Nanobody substitutions against NrdH-redoxin

A phenylalanine on a strand of NrdH-redoxin, a small redox protein from Actinomycetes, is the only aromatic residue in the site studied here. Around it lie aliphatic side chains, glycine-bearing loops and helices that carry charged residues. The binder is a nanobody.

Target sequence: MSRAGYVDGVEVLWRPGCPFCVKLRHGLRRRGIPTTEIDIWKDPGAAERVRAVTGGDETVPTVFVGGVALVNPSVREVAAAVAREFPDRASEMLSSRRDRGRPRWWSRVIRAVQGGETA

Starting nanobody: QVQLQESGGGLVQAGGSLRLSCAASGTIDSINTMGWYRQAPGKERELVAGITRSGTTFYADSVKGRFTISRDNAKNTVYLQMNSLKPEDTAVYYCAVVVPIRGLPRVFRIYWGQGTQVTVSS

Backbone model:
């Protein structure tokens, strides 16, 4: 999914040494919310996306969900954005049931990363 | 809700100039940051320049001193003056505006234009 500014999922832009980033990433993992984590110190394009939202600062964590950006959000705020931006997929994206296997959308993400398959 | 209309792209010789414009219309209380991005073939989209509501500007290093961003808040319009153009500036240029969501102070909707081609020949 490469539309400019639109994210088909949840992207968490973070940096090493950021305590708020650690807290958010941990909280999202505990809730089982699937994310792509992007280190802005390793990805200058990601740092620029943060600056565009914040007005020039590299304030992290910054989360992109669909067509919106969230600056230093809570897990609850991320979940609410997922529900708003992806109403048809929110139940699957916000599920914490690991032992039923991975959700169908998670399998599509894994296959896309491994072999270029698209959903 | 917000529509963006870009104009001013085209073909120009190296050393030449172009001025891009982007007008935002629709249901808009305020626009926080307005900006220009570009994407060359085979490359990722990159920020070119941005300008805050108060007029603070920021630029990619590759365009500093050559490009100037400005905005007209009354018209909800952002401009990019591109001088001393180089073949490396060839790309599709996208306007973007960052709009706060009413009632959600840390949540922003990002609107993108369709893009306008800038081609710089040597």
């Amino acid at each position: 999914m490469s539309r400019a500014g639109y994210v088909d999922g949840v992207e968490v832009l973070w940096r090493p040494g950021c305590p708020f980033c650690v807290k958010l990433r941990h909280g999202l993992r505990r809730r089982g919310i699937p994310t792509t984590e992007i280190d802005i110190w390793k990805d200058p394009g990601a740092a620029e996306r943060v600056r565009a939202v914040t007005g020039g600062d590299e304030t992290v964590p910054t989360v992109f969900v669909g067509g919106v950006a969230l600056v230093n959000p809570s897990v609850r705020e991320v979940a609410a954005a997922v529900a708003r931006e992806f109403p048809d997929r929110a139940s699957e994206m916000l599920s914490s049931r690991r032992d039923r296997g991975r959700p169908r959308w998670w399998s599509r993400v894994i296959r896309a990363v491994q072999g270029g398959e698209t959903a | 809700q917000v529509q963006l209309q870009e104009s001013g792209g085209g073909l120009v010789q190296a050393g030449g100039s172009l001025r891009l414009s982007c007008a935002a219309s629709g249901t808009i209380d305020s626009i926080n940051t307005m900006g220009w991005y570009r994407q060359a073939p085979g490359k990722e989209r990159e920020l070119v320049a941005g300008i805050t509501r108060s007029g603070t500007t920021f630029y990619a290093d590759s365009v500093k001193g050559r490009f100037t961003i400005s905005r007209d808040n009354a018209k909800n319009t952002v401009y990019l003056q591109m001088n001393s153009l180089k073949p490396e500036d060839t790309a599709v240029y996208y306007c973007a505006v960052v709009v706060p969501i009413r009632g959600l102070p840390r949540v922003f909707r990002i609107y993108w234009g369709q893009g306008t081609q800038v081609t710089v020949s040597s």

All structures and binding effects here are computed, and none is measured. Residues are numbered sequentially along each chain, without an antibody numbering scheme. Each step makes substitutions in the template, meaning the best design so far, and is compared with it.

In the starting model, the binder's CDR3 runs alongside target residues Gly67 to Val71, pairing backbone to backbone. CDR2 rests on the target's Gly55 and Gly56, and the framework adds contacts with its Ala4, Gly5 and Glu48.

Step 1. Problem: Following R109M/I110E in CDR3, how does predicted binding compare with the template's? Solution: It is far worse, and the template stays. Binder Arg109 lies against the target's Gly67 and Val68 and forms a salt bridge with its Glu85, while binder Ile110 packs on target Phe64 and shares a backbone hydrogen bond with Gly67. The variant has no reliable modelled placement. Losing a charge pair and putting a carboxylate beside an aromatic ring could both be costly, but this step cannot separate them.

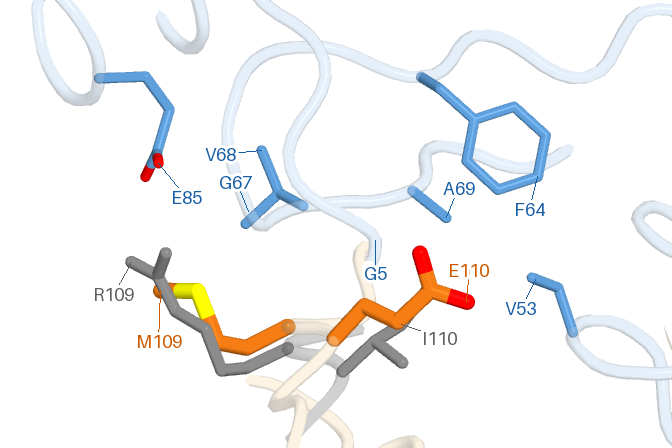
R109M/I110E near target Phe64, Gly67, Val68 and Glu85, with old side chains in gray, new ones in orange and target residues in blue. Only one of the repeated predictions is pictured each time, with dashes for its possible hydrogen bonds; only those that persist from model to model count as bonds in the text.

Step 2. Problem: Would R109T alone strengthen the binder's grip? Solution: No, the predicted grip is far weaker, and Arg109 stays. Again the binder cannot be placed with confidence, so changing this one residue is enough to unsettle the model. Threonine is short and neutral, which suggests that the position needs arginine's reach and charge to pass target Val68 and meet Glu85.

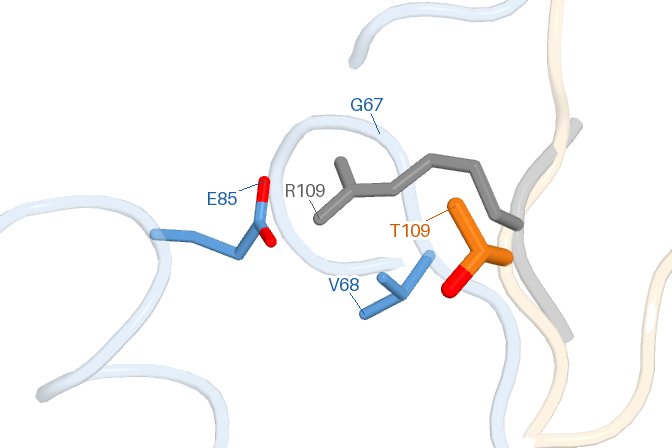
R109T with target Gly67, Val68 and Glu85.

Step 3. Problem: True or false: N32K in CDR1 makes the nanobody a weaker binder. Solution: False, it is predicted to bind more strongly, and N32K enters the template. Binder Asn32 only grazes target Val53, whereas Lys32 rests on Thr54. No salt bridge appears, so the longer side chain may be what helps. Elsewhere, binder Arg106 loses one hydrogen bond to the backbone of target Val71, and binder Phe108 loses contact with Val53, so the contacts explain the gain only in part.

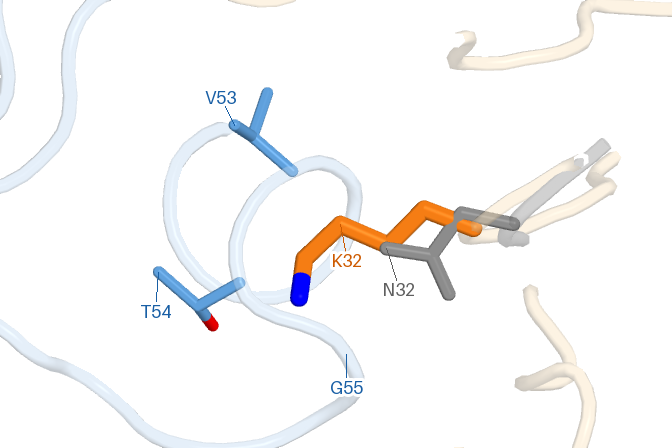
N32K with target Val53, Thr54 and Gly55.

Step 4. Problem: Categorise R106Y in CDR3: affinity-enhancing, affinity-reducing or affinity-neutral. Solution: Affinity-reducing, by prediction, so the template is unchanged. Binder Arg106 pairs with the backbone of target Val71, packs against that residue and forms a salt bridge with Glu77. Tyr106 keeps only the backbone hydrogen bond. A neutral ring cannot supply a countercharge for the glutamate, which probably accounts for much of the loss.

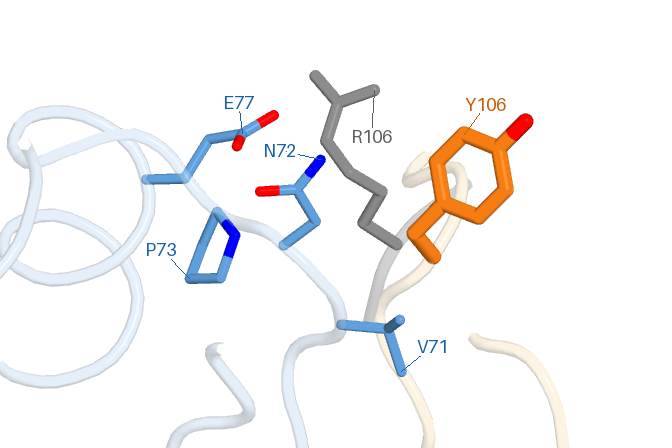
R106Y with target Val71, Asn72, Pro73 and Glu77.

Step 5. Problem: With T52V in CDR2, how does the binder compare with the template? Solution: It is expected to bind comparably, and the substitution is not kept. Binder Thr52 and Val52 both sit against target Gly55. Valine has nearly threonine's shape, with a methyl in place of the hydroxyl, so that hydroxyl seems to contribute little.

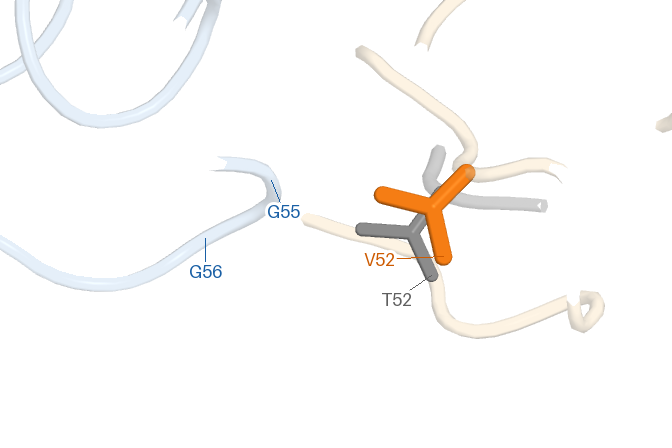
T52V with target Gly55 and Gly56.

Step 6. Problem: Would R106Y/R109P tighten the binder's hold on the target? Solution: No, the computed hold is far weaker, and neither substitution is kept. The binder gives up both arginines that pair with target Glu77 and Glu85, and no dependable pose emerges. Proline also lacks an amide hydrogen and restricts the backbone, which may disturb the strand pairing. The loss exceeds that from R106Y alone, consistent with the sensitivity of position 109 in step 2.

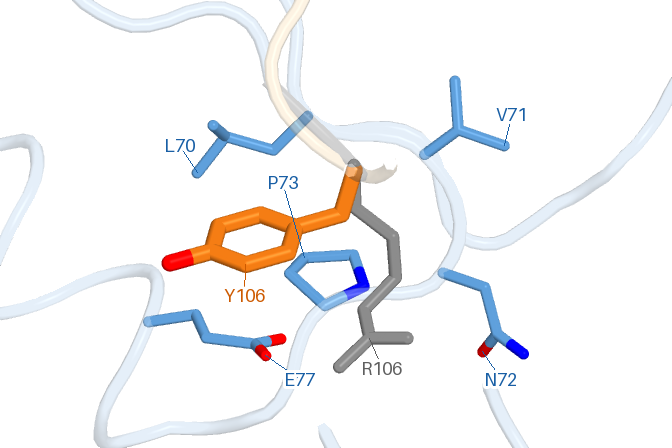
R106Y with target Leu70, Val71, Asn72, Pro73 and Glu77.

Step 7. Problem: True or false: I110N weakens binding. Solution: True, predicted binding becomes far weaker, and Ile110 remains. Binder Asn110 loses both the packing on target Phe64 and the backbone hydrogen bond with Gly67, which it now merely brushes. Binder Phe108 regains contact with target Val53, evidently without making up the difference. A small polar amide seems a poor partner for the face around Phe64.

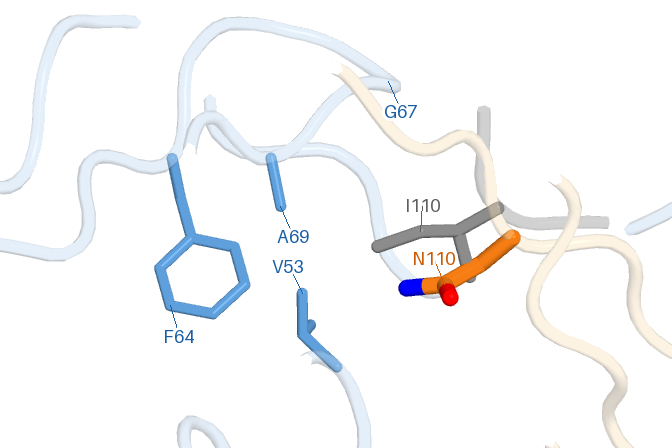
I110N with target Val53, Phe64, Gly67 and Ala69.

Step 8. Problem: Is T56I/I110V affinity-enhancing, affinity-reducing or affinity-neutral? Solution: It is modelled as affinity-reducing and is set aside. Binder position 56, in CDR2, has no consistent target contact as either threonine or isoleucine. Binder Val110 keeps the backbone hydrogen bond with target Gly67 but, being one carbon smaller than isoleucine, no longer packs on Phe64. That lost contact is the likelier cause, although neither substitution is tried alone.

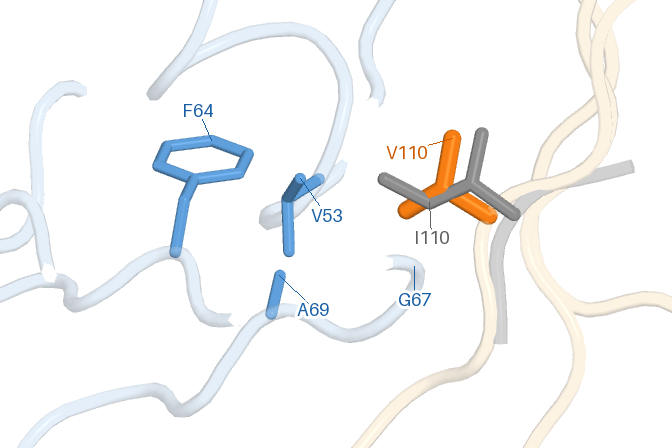
I110V with target Val53, Phe64, Gly67 and Ala69.

Step 9. Problem: After F108Y in CDR3, how does binding compare with the template's? Solution: It is predicted to be about the same, so Phe108 stays. Binder Tyr108 preserves the backbone hydrogen bond with target Ala69 and the packing on Val71, and it also reaches Val53. Elsewhere in the binder, Arg45 gains contact with target Gly5, Arg106 recovers its extra hydrogen bond to Val71, and Val107 loses contact with Val68. The added contacts bring no clear benefit, and either ring appears to serve.

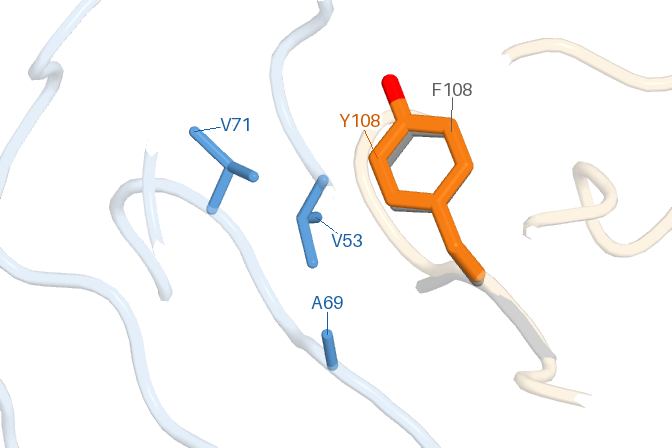
F108Y with target Val53, Ala69 and Val71.

Step 10. Problem: Would V107L/F108L in CDR3 strengthen the grip? Solution: No, the predicted grip is far weaker, and the pair is dropped. Binder Leu107 lies on target Val68 and Leu70, as valine does. Binder Leu108 keeps the backbone hydrogen bond with target Ala69 but packs on Val53 and Ala69 instead of Val71. These modest shifts do not fully explain so large a loss. Position 108 may need a broad ring, or position 107 may favor valine's strand-forming shape.

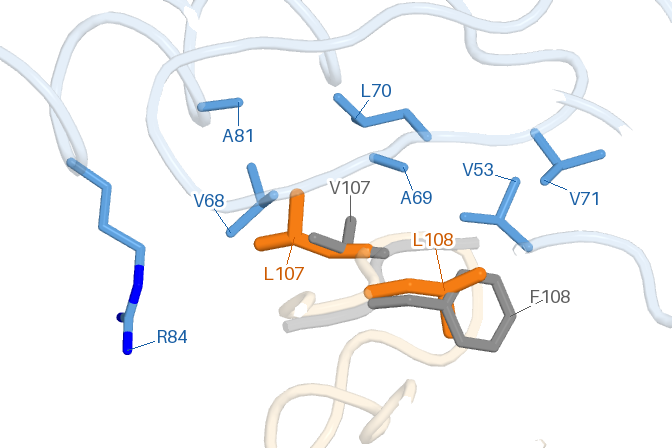
V107L/F108L with target Val53, Val68, Ala69, Leu70 and Val71.

Step 11. Problem: True or false: V98L/I110F in CDR3 gives a weaker binder. Solution: False, computed binding is stronger, and both substitutions join the template. Binder Leu98 rests on target Val53, as Val98 does. Binder Phe110 retains the contact with target Phe64 and the backbone hydrogen bond with Gly67, and now touches Val53 too. Larger nonpolar side chains plausibly fill this patch better, though the gain belongs to the pair.

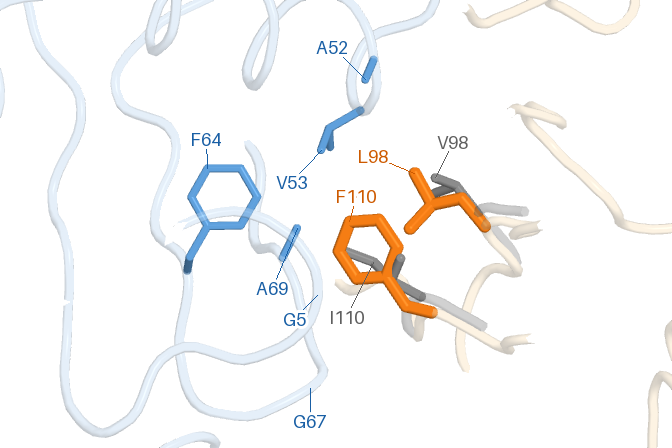
V98L/I110F with target Ala52, Val53, Phe64, Gly67 and Ala69.

Step 12. Problem: Categorise T52S/R106K: affinity-enhancing, affinity-reducing or affinity-neutral. Solution: Affinity-enhancing in the prediction, and both are carried forward. Binder Ser52 keeps threonine's contact with target Gly55. Binder Lys106 preserves arginine's backbone pairing with target Val71 and salt bridge with Glu77, while adding packing on Glu77 and a hydrogen bond to the backbone of Asn72. The new contacts point toward lysine, which keeps the charge that tyrosine lacks, but a contribution from serine cannot be excluded.

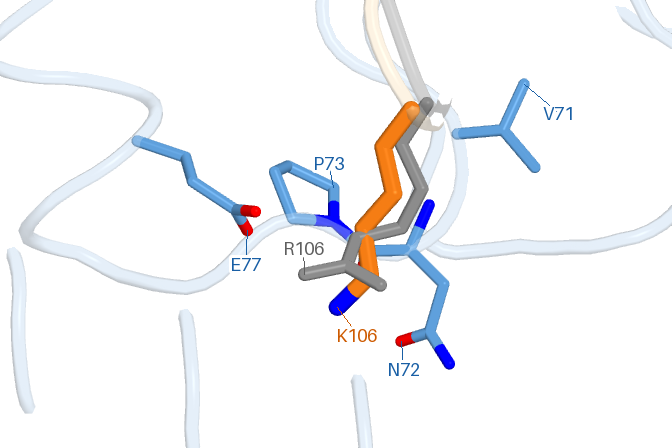
R106K with target Val71, Asn72, Pro73 and Glu77.

Step 13. Problem: Following S52I/L98K, how does the binder compare with the template? Solution: It is expected to bind far worse, and the template stands. The template's Ser52 and Leu98 rest on target Gly55 and Val53 respectively, while the variant finds no trustworthy pose. Lysine would bring a charge against a nonpolar valine, and isoleucine might crowd a spot that accepts serine, threonine and valine. Either or both could be responsible.

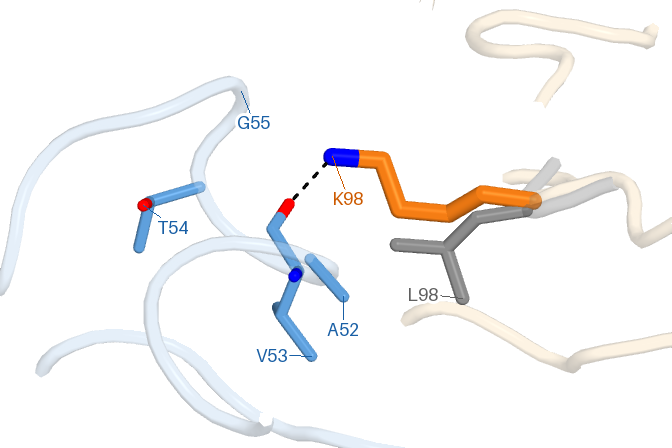
L98K with target Ala52, Val53, Thr54 and Gly55.

Step 14. Problem: Would F110H strengthen the binder's grip? Solution: No, it weakens the predicted grip, so Phe110 stays. Binder His110 still packs on target Phe64 and pairs with Gly67, and even adds a hydrogen bond to that glycine's backbone. The contacts alone therefore do not explain the loss. A reasonable inference is that burying a smaller, more polar ring costs more than the new bond repays.

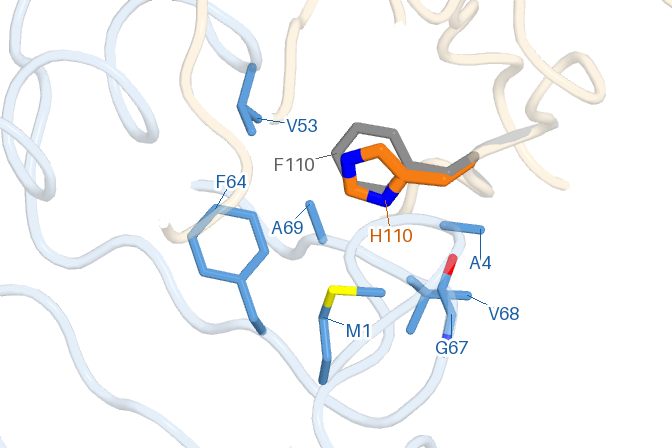
F110H with target Val53, Phe64, Gly67 and Ala69.

Step 15. Problem: True or false: I101M/F110M in CDR3 makes a weaker binder. Solution: True, it is modelled as weaker, and neither substitution is kept. Binder Ile101 only skims target Val68, and Met101 makes similarly faint contact with Val68 and Arg84. Binder Met110 holds the backbone hydrogen bond with target Gly67 but loses Phe64. This echoes step 8 and suggests that nonpolar character is insufficient without a shape that meets the ring, though I101M may also play a part.

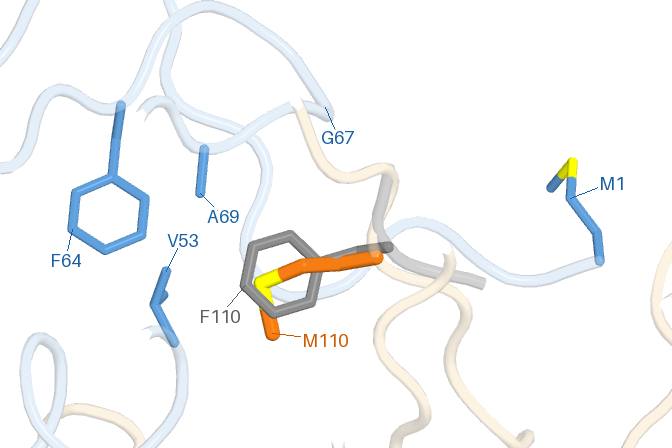
F110M with target Val53, Phe64, Gly67 and Ala69.

The best design overall comes from step 12 and carries N32K/T52S/V98L/R106K/I110F. It is predicted to bind far better than the starting nanobody, with a confidently modelled interface.

Final nanobody: QVQLQESGGGLVQAGGSLRLSCAASGTIDSIKTMGWYRQAPGKERELVAGISRSGTTFYADSVKGRFTISRDNAKNTVYLQMNSLKPEDTAVYYCAVLVPIRGLPKVFRFYWGQGTQVTVSS

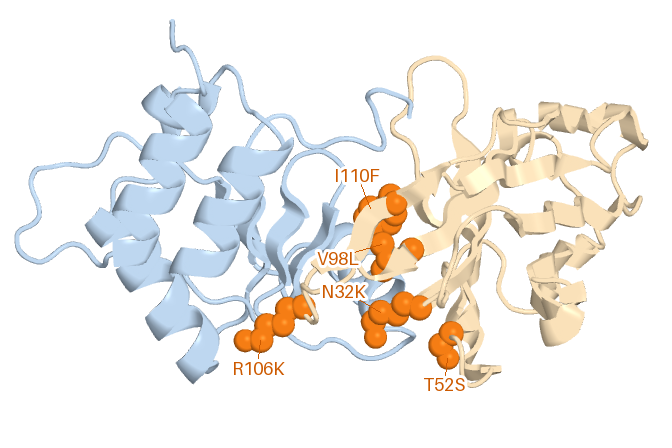
The whole final complex, with the target in pale blue, the binder in pale orange and side chains that differ from the start as orange spheres.

Against this target, the predictions favor a CDR3 whose residues 106, 108 and 110 pair with the backbone of target Val71, Ala69 and Gly67. They favor two positive charges along that stretch: lysine or arginine at binder position 106 for target Glu77, and arginine at 109 for Glu85. The preferred nonpolar contacts are valine at 107 against target Val68 and Leu70, phenylalanine or tyrosine at 108 against Val71, and phenylalanine at 110 against Phe64, accompanied by leucine at 98 against Val53. Outside CDR3, they favor lysine at 32 reaching target Thr54 and a small residue at 52 beside Gly55.

The predictions argue against neutral replacements at 106 or 109, and against side chains at 110 that are polar or fail to meet target Phe64. The combinations V107L/F108L and S52I/L98K are also disfavored, although the individual substitutions remain untested. An added hydrogen bond or contact does not by itself mean stronger predicted binding.